Substitutions in a minibinder against SecB

The target was the preprotein translocase subunit SecB from Burkholderiaceae.

Target sequence: MQASPLQLADFRFVKVNVEPSGQVDINALGARSDLNGFDFSGVQIQVEIGHGARPPVETTAGESGGKAEIQPYVLSVGIAIAGGEGKPAPYNIDVKCVGYFNILTSAFPDEIRRQDVVIVNGASMLYGAIREMVATVTARSWMGELLLPAMSFVDDAPSRRKGPNADAGGS

Starting binder sequence: MLKEYKIDVLVKDKDTGFKHNWYFNILTPKTEEEIKEFVREFLIELAEEYNGEISIFVEDDDGELDFDELLKEVEEEVQ

Predicted starting complex, target first:
């Protein structure tokens, strides 16, 4: 097993709001296992991804006399689930996490591909932290532990999106 | 019935030269007008925080949505 060229150096939760929604009757859920298998189909969900690159820097990354060039990235991931017109969820959730990543430029010399790798893998890492935070906070709540669904961020690579961050030309 | 909205925002910060990027993927029964209100609030925050060019692209399941007038209104409001 080898260390990834992308490393999460630090991360912070900037918002952790988790509370029972009041939209789901605990008596109607049955045993605790029903909540652990909660079906999110039809639940209103918002996912936010924010990112910014910093200029590459040279570092002596844990090797005597060795030099490596890294590019720092700041990445944020937020998830919000709120009661409303969608299928009710047992909790209202508004959680945001910011991560500080370093990626070896030698592993991904093309800046566009490097950005895609950071966003896709970095968002997945931060979302994993969010899933664990939500599970931990809800484990002793009245509605019981909630495990958020798995999410793929492959389609959130900047080069795959149609907006101004894709080099699609423009106007 | 749920729709998916994809919202991409870019700020080119004139003070630092940095680009700041946001992507929103929103699965919601909300209407386009309700999404415009969410986007308006977000754009106001960006215009107040950054001195720079703001670009936006929005689409739903049916294709691109026109948010250019909204962006112009926000830029005039914040000045």
């Amino acid at each position: 097993m080898q260390a990834s060229p992308l490393q999460l150096a630090d991360f912070r939760f900037v918002k952790v709001n988790v509370e029972p929604s009041g939209q789901v009757d605990i008596n109607a859920l049955g045993a605790r296992s029903d909540l652990n298998g909660f079906d999110f189909s039809g639940v209103q969900i918002q996912v936010e991804i924010g990112h910014g690159a910093r200029p590459p820097v040279e570092t002596t990354a844990g090797e005597s006399g060795g030099k490596a060039e890294i590019q720092p990235y700041v990445l944020s991931v937020g998830i919000a689930i709120a009661g409303g017109e969608g299928k009710p969820a047992p909790y209202n959730i508004d959680v945001k996490c910011v991560g500080y990543f370093n990626i070896l430029t030698s592993a991904f010399p093309d800046e566009i591909r490097r950005q895609d790798v950071v966003i896709v893998n970095g968002a997945s890492m931060l979302y994993g932290a969010i899933r664990e935070m939500v599970a931990t906070v809800t484990a002793r709540s009245w509605m019981g532990e909630l495990l958020l669904p798995a999410m793929s961020f492959v389609d959130d690579a900047p080069s795959r999106r149609k907006g101004p961050n894709a080099d699609a030309g423009g106007s | 019935m749920l729709k998916e909205y994809k919202i991409d925002v870019l700020v080119k910060d004139k003070d630092t030269g940095f680009k700041h990027n946001w992507y929103f993927n929103i699965l919601t029964p909300k209407t386009e007008e309700e999404i415009k209100e969410f986007v308006r609030e977000f754009l106001i925050e960006l215009a107040e925080e950054y001195n720079g060019e703001i670009s936006i692209f929005v689409e739903d399941d049916d294709g691109e949505l026109d948010f250019d007038e909204l962006l112009k209104e926000v830029e005039e409001e914040v000045q």

All structures and binding effects were computed, not measured.

The first variant made p.Leu10Met + p.Ile26Tyr in the starting binder, the initial reference. Leu10, on the first strand, lay against target Pro164, and Ile26, on the second, against target Gln46. With these substitutions, predicted affinity slipped. Both new residues kept those partners, but binder Asp8 lost contact with target Gly163, so the longer side chains may have disturbed the fit.

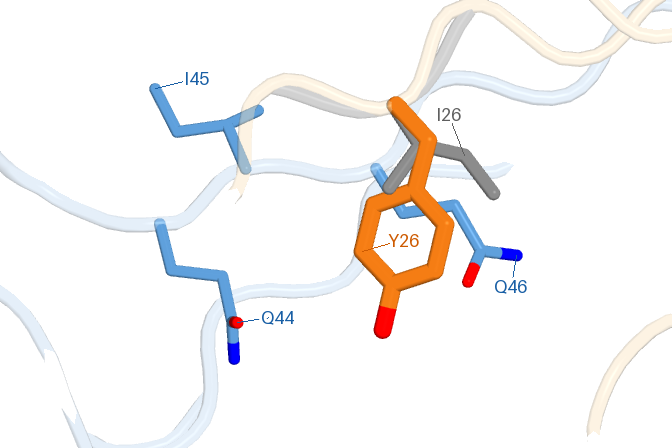
Binder p.Ile26Tyr is shown with the old side chain in gray, the new in orange, and target Gln44, Ile45 and Gln46 in blue. Only one of the repeated predictions is pictured each time, with dashes for its possible hydrogen bonds; the text goes by what most predictions agree on, which may be fewer bonds.

In p.Asn21Ser + p.Trp22Phe, both sites were on the second strand. Asn21 had paired its backbone with target His51, and Trp22 had covered target Gly50. Modelled binding showed a large loss relative to the reference. The binder shifted, with Ser21 pairing with target Ile49 and Phe22 meeting target Glu48. This suggested that the strand had slid out of register.

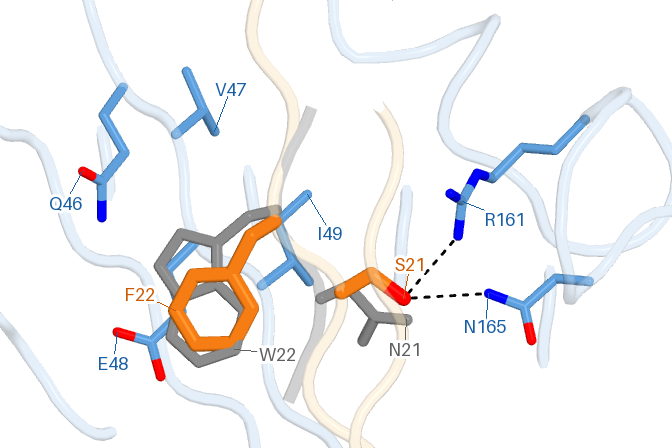
Binder p.Asn21Ser + p.Trp22Phe is shown near target Glu48, Ile49 and Asn165, with the old binder overlaid on the new pose.

The variant p.His20Leu + p.Phe57Leu replaced a histidine that grazed target His51 and a third-strand ring resting on target Lys162 and Gly163. Introducing it left predicted affinity about the same, and the reference stayed. Leu57 also reached target Pro164, while binder Tyr23 lost its hold on target His51, changes that may have cancelled out.

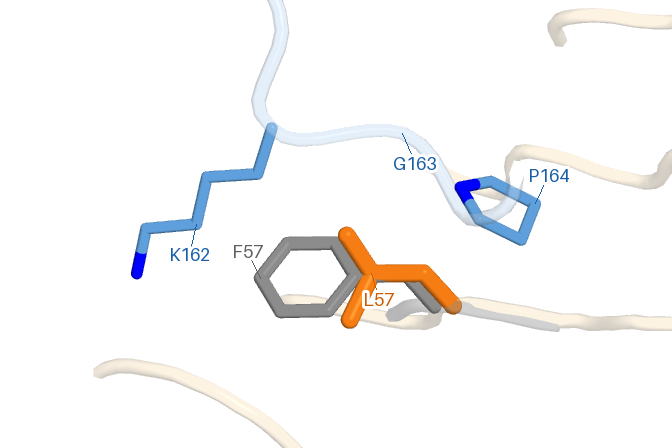
Binder p.Phe57Leu is shown beside target Lys162, Gly163 and Pro164.

Next came p.Leu2Phe + p.Thr28His. Leu2, in a loop, had touched target Gly42, and Thr28, at the end of the second strand, had hydrogen-bonded to target Gln44. Where these substitutions were made, computed affinity fell sharply. Phe2 found no steady partner, and His28 touched the glutamine without bonding to it. The rings probably suited this end of the interface less well than the smaller originals.

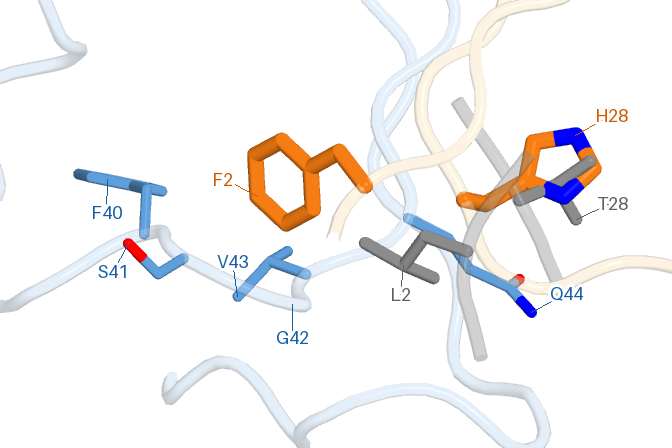
Binder p.Leu2Phe + p.Thr28His is shown along target Phe40 to Gln44.

In p.Leu2Ala + p.Asn25Leu, the leucine beside target Gly42 changed along with a second-strand asparagine that hydrogen-bonded to target Asp156 and Arg161. The predicted result was a large loss of binding. Ala2 made no lasting contact. Leu25 kept the backbone pairing with target Val47 but lost both other bonds, plausibly a cost of placing hydrocarbon beside two charged groups.

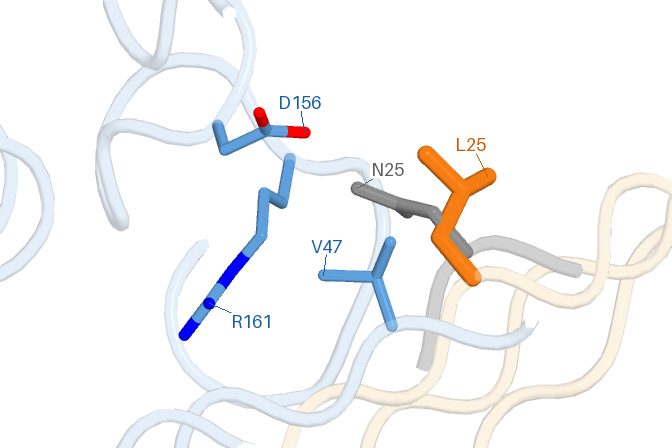
Binder p.Asn25Leu is shown with target Val47, Asp156 and Arg161.

The variant p.Ile26Leu + p.Phe38Val + p.Phe57Leu altered two neighbours of target Gln46, Ile26 and Phe38 of the first helix, plus the ring over target Lys162 and Gly163. It greatly lowered predicted affinity. Leu26 still met the glutamine, but the short Val38 did not. Because Leu57 had been tolerated earlier, the other two substitutions were likelier causes.

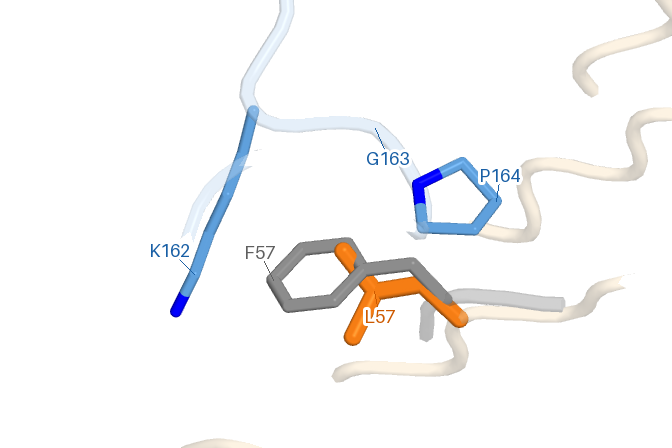
Binder p.Phe57Leu is shown against target Lys162 to Pro164.

With p.Phe18Ile + p.Asn21Ser, the second strand changed where Phe18 met target Arg54 and Asn21 met target His51 and Asn165. Predicted affinity climbed, and this variant became the reference. Ile18 kept the arginine contact, while Ser21 held the backbone pairing and hydrogen-bonded to target Asn165. That bond may have helped, although neither substitution was tested alone. Serine's tolerance here pointed to p.Trp22Phe as a factor in the earlier slide.

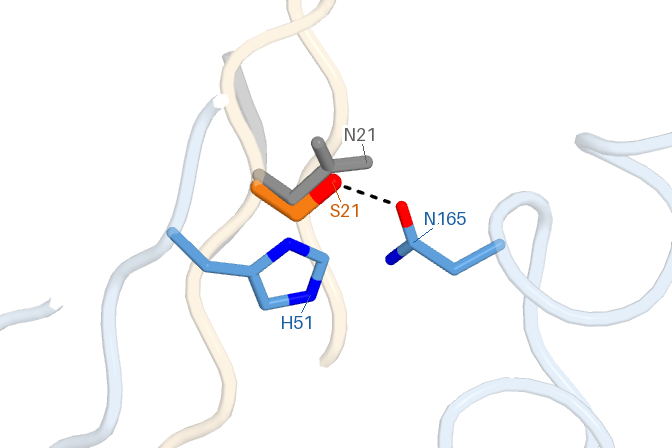
Binder p.Asn21Ser is shown with target His51 and Asn165.

The variant p.Lys19Met + p.Phe24His + p.Asp68Asn followed. Lys19 had bonded to the backbone of target Ala168 and Ser171, Phe24 had leaned on target Glu48, and Asp68, in the second helix, had no steady partner. Modelled binding showed a gain, and all three were carried forward. Met19 gave up the lysine's bonds, and Asn68 stayed out of contact. His24 kept the glutamate contact and hydrogen-bonded to target Gln46, while binder Trp22 also reached target Glu48. A polar ring may have suited this polar patch, though its share of the gain was not isolated.

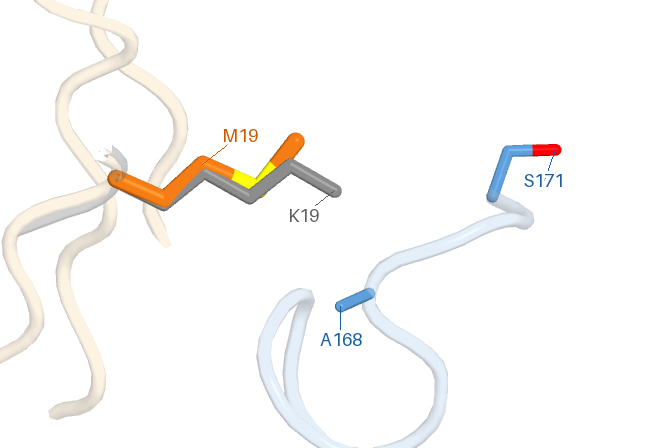
Binder p.Lys19Met is shown with target Ala168 and Ser171.

In p.Phe38Tyr + p.Phe57Val, the first ring had touched target Gln46, and the second target Lys162 and Gly163. Introducing the pair lowered predicted affinity steeply. Tyr38 hydrogen-bonded to the glutamine, but binder His24 stopped doing so. Val57 touched target Gly163 and Pro164 but not Lys162, which also lost its salt bridge to binder Glu59. The variant seemed to trade one hydrogen bond for another while releasing the lysine.

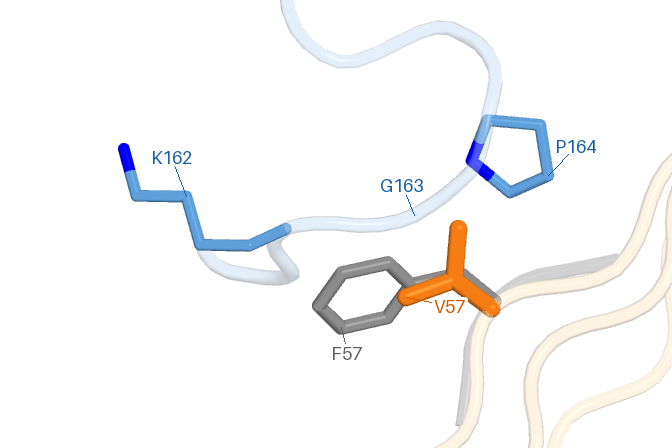
Binder p.Phe57Val is shown beside target Lys162, Gly163 and Pro164.

The variant p.Ile26Met + p.Phe57Met put flexible chains where isoleucine had met target Gln46 and phenylalanine target Lys162 and Gly163. Here computed affinity dropped far below the reference. The methionines kept those partners, but binder Asp8, Trp22 and Tyr23 lost packing against target Arg161, Glu48 and Ile49, respectively. The stiffer originals may have helped seat the whole sheet.

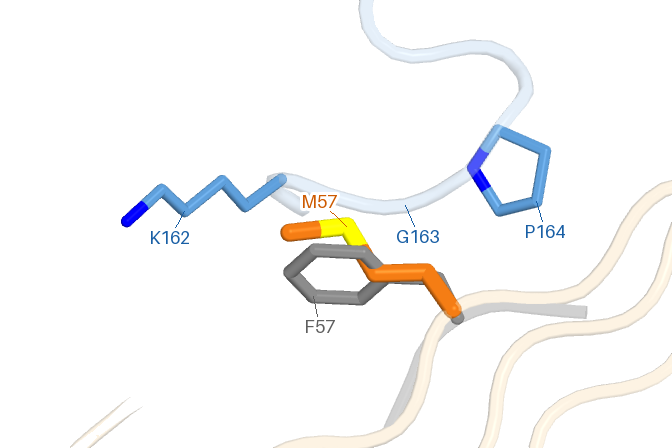
Binder p.Phe57Met is shown along target Lys162 to Pro164.

In p.Leu2Phe + p.Leu10Val + p.Ser21Asp, Leu2 had contacted target Gly42, Leu10 target Pro164 and Asn165, and Ser21 target His51 and Asn165. The prediction was a large loss of binding. The binder could not be placed reliably, so contacts offered no explanation, although Phe2 had appeared in a large loss before.

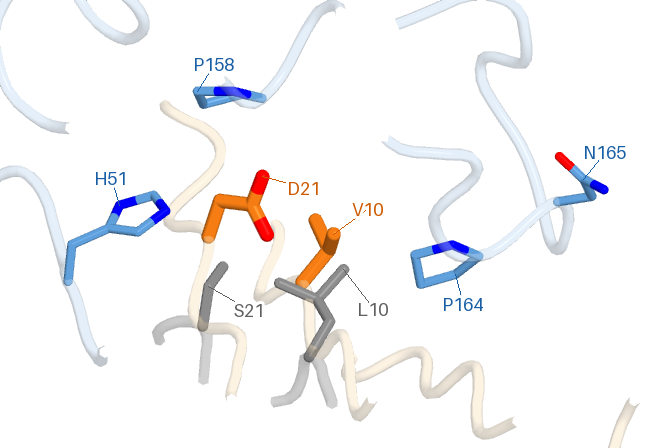
Binder p.Leu10Val + p.Ser21Asp is shown near target His51, Pro164 and Asn165.

The pair p.Leu2His + p.Phe57Tyr again changed the residues facing target Gly42 and target Lys162 and Gly163. Introducing it greatly reduced predicted affinity. Both new side chains kept the same partners, leaving the loss unexplained by contacts. Every variant that replaced binder Leu2 had, however, fared badly.

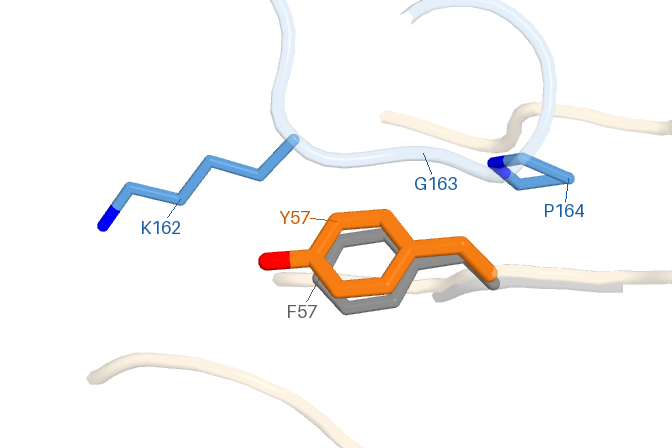
Binder p.Phe57Tyr is shown with target Lys162, Gly163 and Pro164.

The variant p.Asp8Gly + p.Phe57Leu changed the first-strand aspartate that formed a salt bridge with target Arg161, along with the ring beside target Lys162. With these substitutions, modelled affinity fell heavily. No dependable bound arrangement emerged. Since Leu57 had once been tolerated, suspicion fell on glycine, which removed the charge and may have loosened the strand.

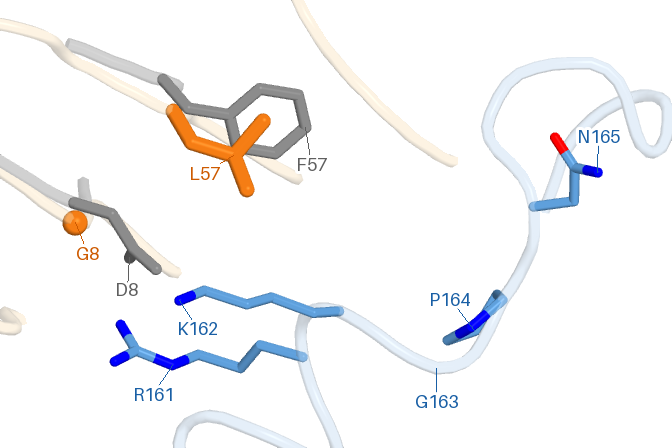
Binder p.Asp8Gly + p.Phe57Leu is shown along target Arg161 to Asn165.

In p.Pro29Arg + p.Phe42Met, the loop proline had rested on target Gln44 and Glu85, while the first-helix phenylalanine only brushed target Glu48. Predicted binding showed a large loss. Arg29 added hydrogen bonds to both of the proline's partners, but Met42 made no steady contact, and binder Asp8, Trp22 and Tyr23 each lost some packing. Phe42 may have supported the binding sheet from within the fold.

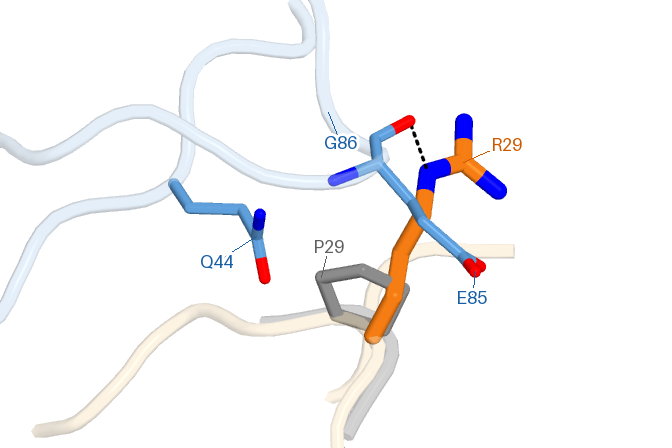
Binder p.Pro29Arg is shown with target Gln44, Glu85 and Gly86.

The variant p.Val9Tyr + p.Lys30Ser changed two marginal contacts, a first-strand valine near target Asn165 and a loop lysine near target Gln44. It lowered predicted affinity. The Tyr9 backbone bonded to the asparagine, and Ser30 remained marginal. Binder His24 switched its hydrogen bond from target Gln46 to Glu48, and binder Ile18 left target Arg54, which perhaps outweighed the additions.

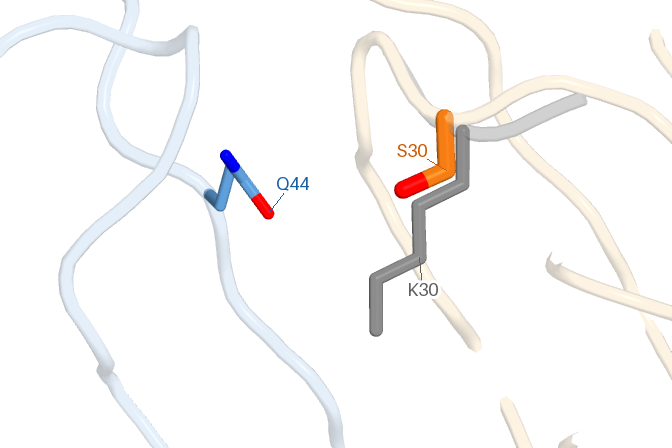
Binder p.Lys30Ser is shown beside target Gln44.

Next was p.Leu10Thr + p.Tyr23Trp + p.Leu27Gln. Leu10 had touched target Pro164 and Asn165, Tyr23 had nestled among target Ile49, His51, Arg161 and Asn165, and Leu27 had paired its backbone with target Ile45. Where all three changed, computed affinity dropped sharply. Backbone pairing survived, and Trp23 reached target Ile119 and Pro158, but lacked the tyrosine's hydrogen bond to the histidine. Thr10 scarcely reached target Pro164, so lost packing there may also have contributed.

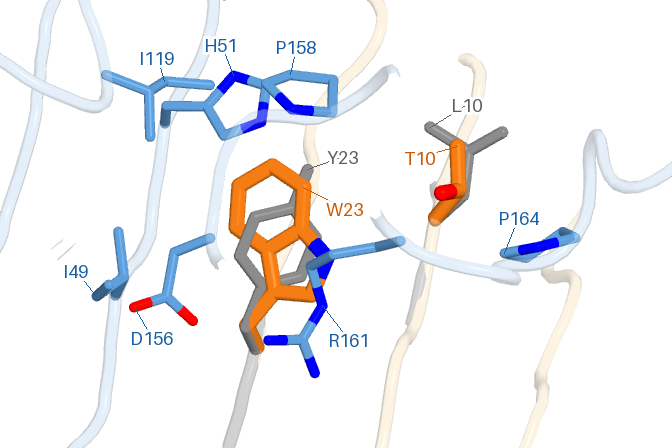
Binder p.Leu10Thr + p.Tyr23Trp is shown among target Ile49, His51, Ile119, Pro158, Arg161 and Pro164.

In p.Ser21Lys + p.Tyr23Met, the serine had hydrogen-bonded to target Asn165 and the tyrosine to target His51. Modelled binding was roughly level with the reference, which was retained. Both bonds disappeared, but backbone pairing held. Lys21 bonded to the backbone of target Pro164, and Met23 lay against target Ile49, Asp156 and Arg161, apparently compensating.

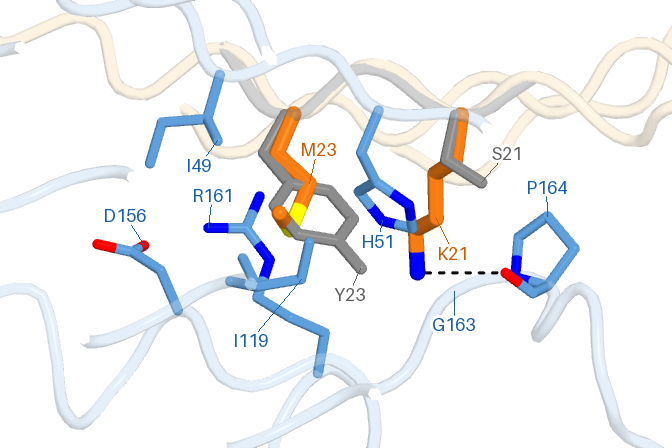
Binder p.Ser21Lys + p.Tyr23Met is shown among target Ile49, His51, Asp156, Arg161 and Pro164.

The variant p.Pro29Lys + p.Phe57Tyr replaced the proline against target Gln44 and Glu85 and the ring against target Lys162 and Gly163. Introducing it raised predicted affinity, making it the reference. Lys29 bonded through its own backbone to the glutamine and also to the glutamate's backbone, while Tyr57 kept the old contacts. Unlike proline, lysine offered a backbone NH, and its charge plausibly suited the nearby glutamate. Arg29 had made similar bonds and Tyr57 had also appeared in a loss, suggesting that their earlier companions, Met42 and His2, had been the liabilities.

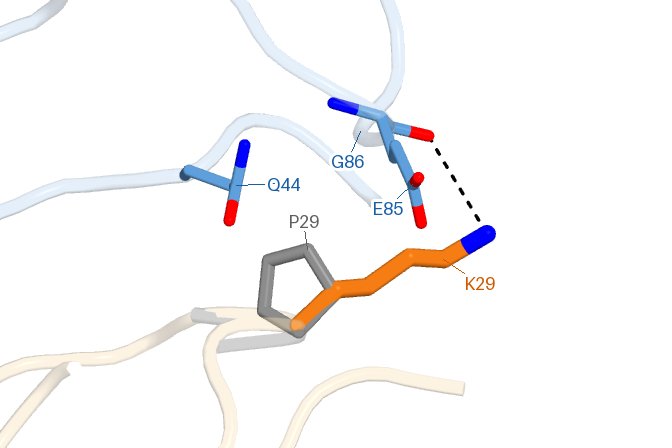
Binder p.Pro29Lys is shown with target Gln44, Glu85 and Gly86.

The best design thus carried p.Phe18Ile + p.Lys19Met + p.Asn21Ser + p.Phe24His + p.Pro29Lys + p.Phe57Tyr + p.Asp68Asn. It was predicted to bind far better than the starting binder, with a confidently modelled interface.

Final binder sequence: MLKEYKIDVLVKDKDTGIMHSWYHNILTKKTEEEIKEFVREFLIELAEEYNGEISIYVEDDDGELDFNELLKEVEEEVQ

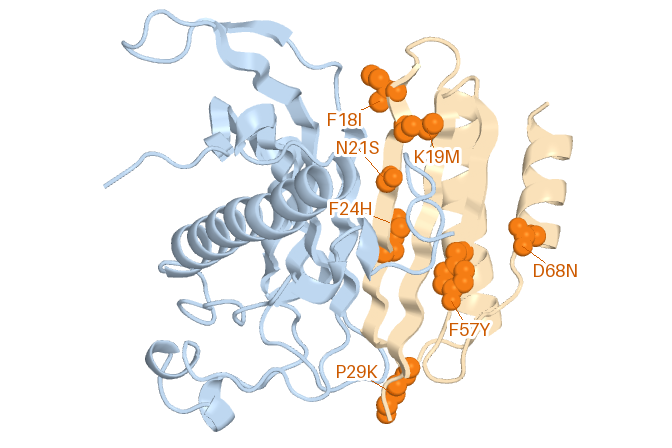
The final complex is shown with the target in pale blue, the binder in pale orange and the substituted side chains as orange spheres.

Overall, the predictions favored a binder strand whose positions 21, 23, 25 and 27 paired backbone to backbone with target His51, Ile49, Val47 and Ile45. Along it, they favored Trp22 over target Gly50 and polar side chains facing polar partners: His24 to target Gln46, Asn25 to target Asp156 and Arg161, and Thr28 to target Gln44. Binder Ser21 with Tyr23 served about as well as lysine with methionine. Around this strand, the preferred design set acidic Asp8 and Glu59 against target Arg161 and Lys162, Lys29 beside target Glu85, and an aromatic residue 57 over target Lys162 and Gly163. Binder Leu2, Leu10, Ile18, Ile26 and Phe38 supplied hydrophobic packing.

Because substitutions always came in groups, single-position lessons remained inferences. The predictions argued against replacing binder Leu2, Ile26 or Phe42, shrinking Trp22 or Phe38, and stripping the polar groups from Asp8 or Asn25. They also gave no reward for new contacts that came with lost packing across the binding sheet.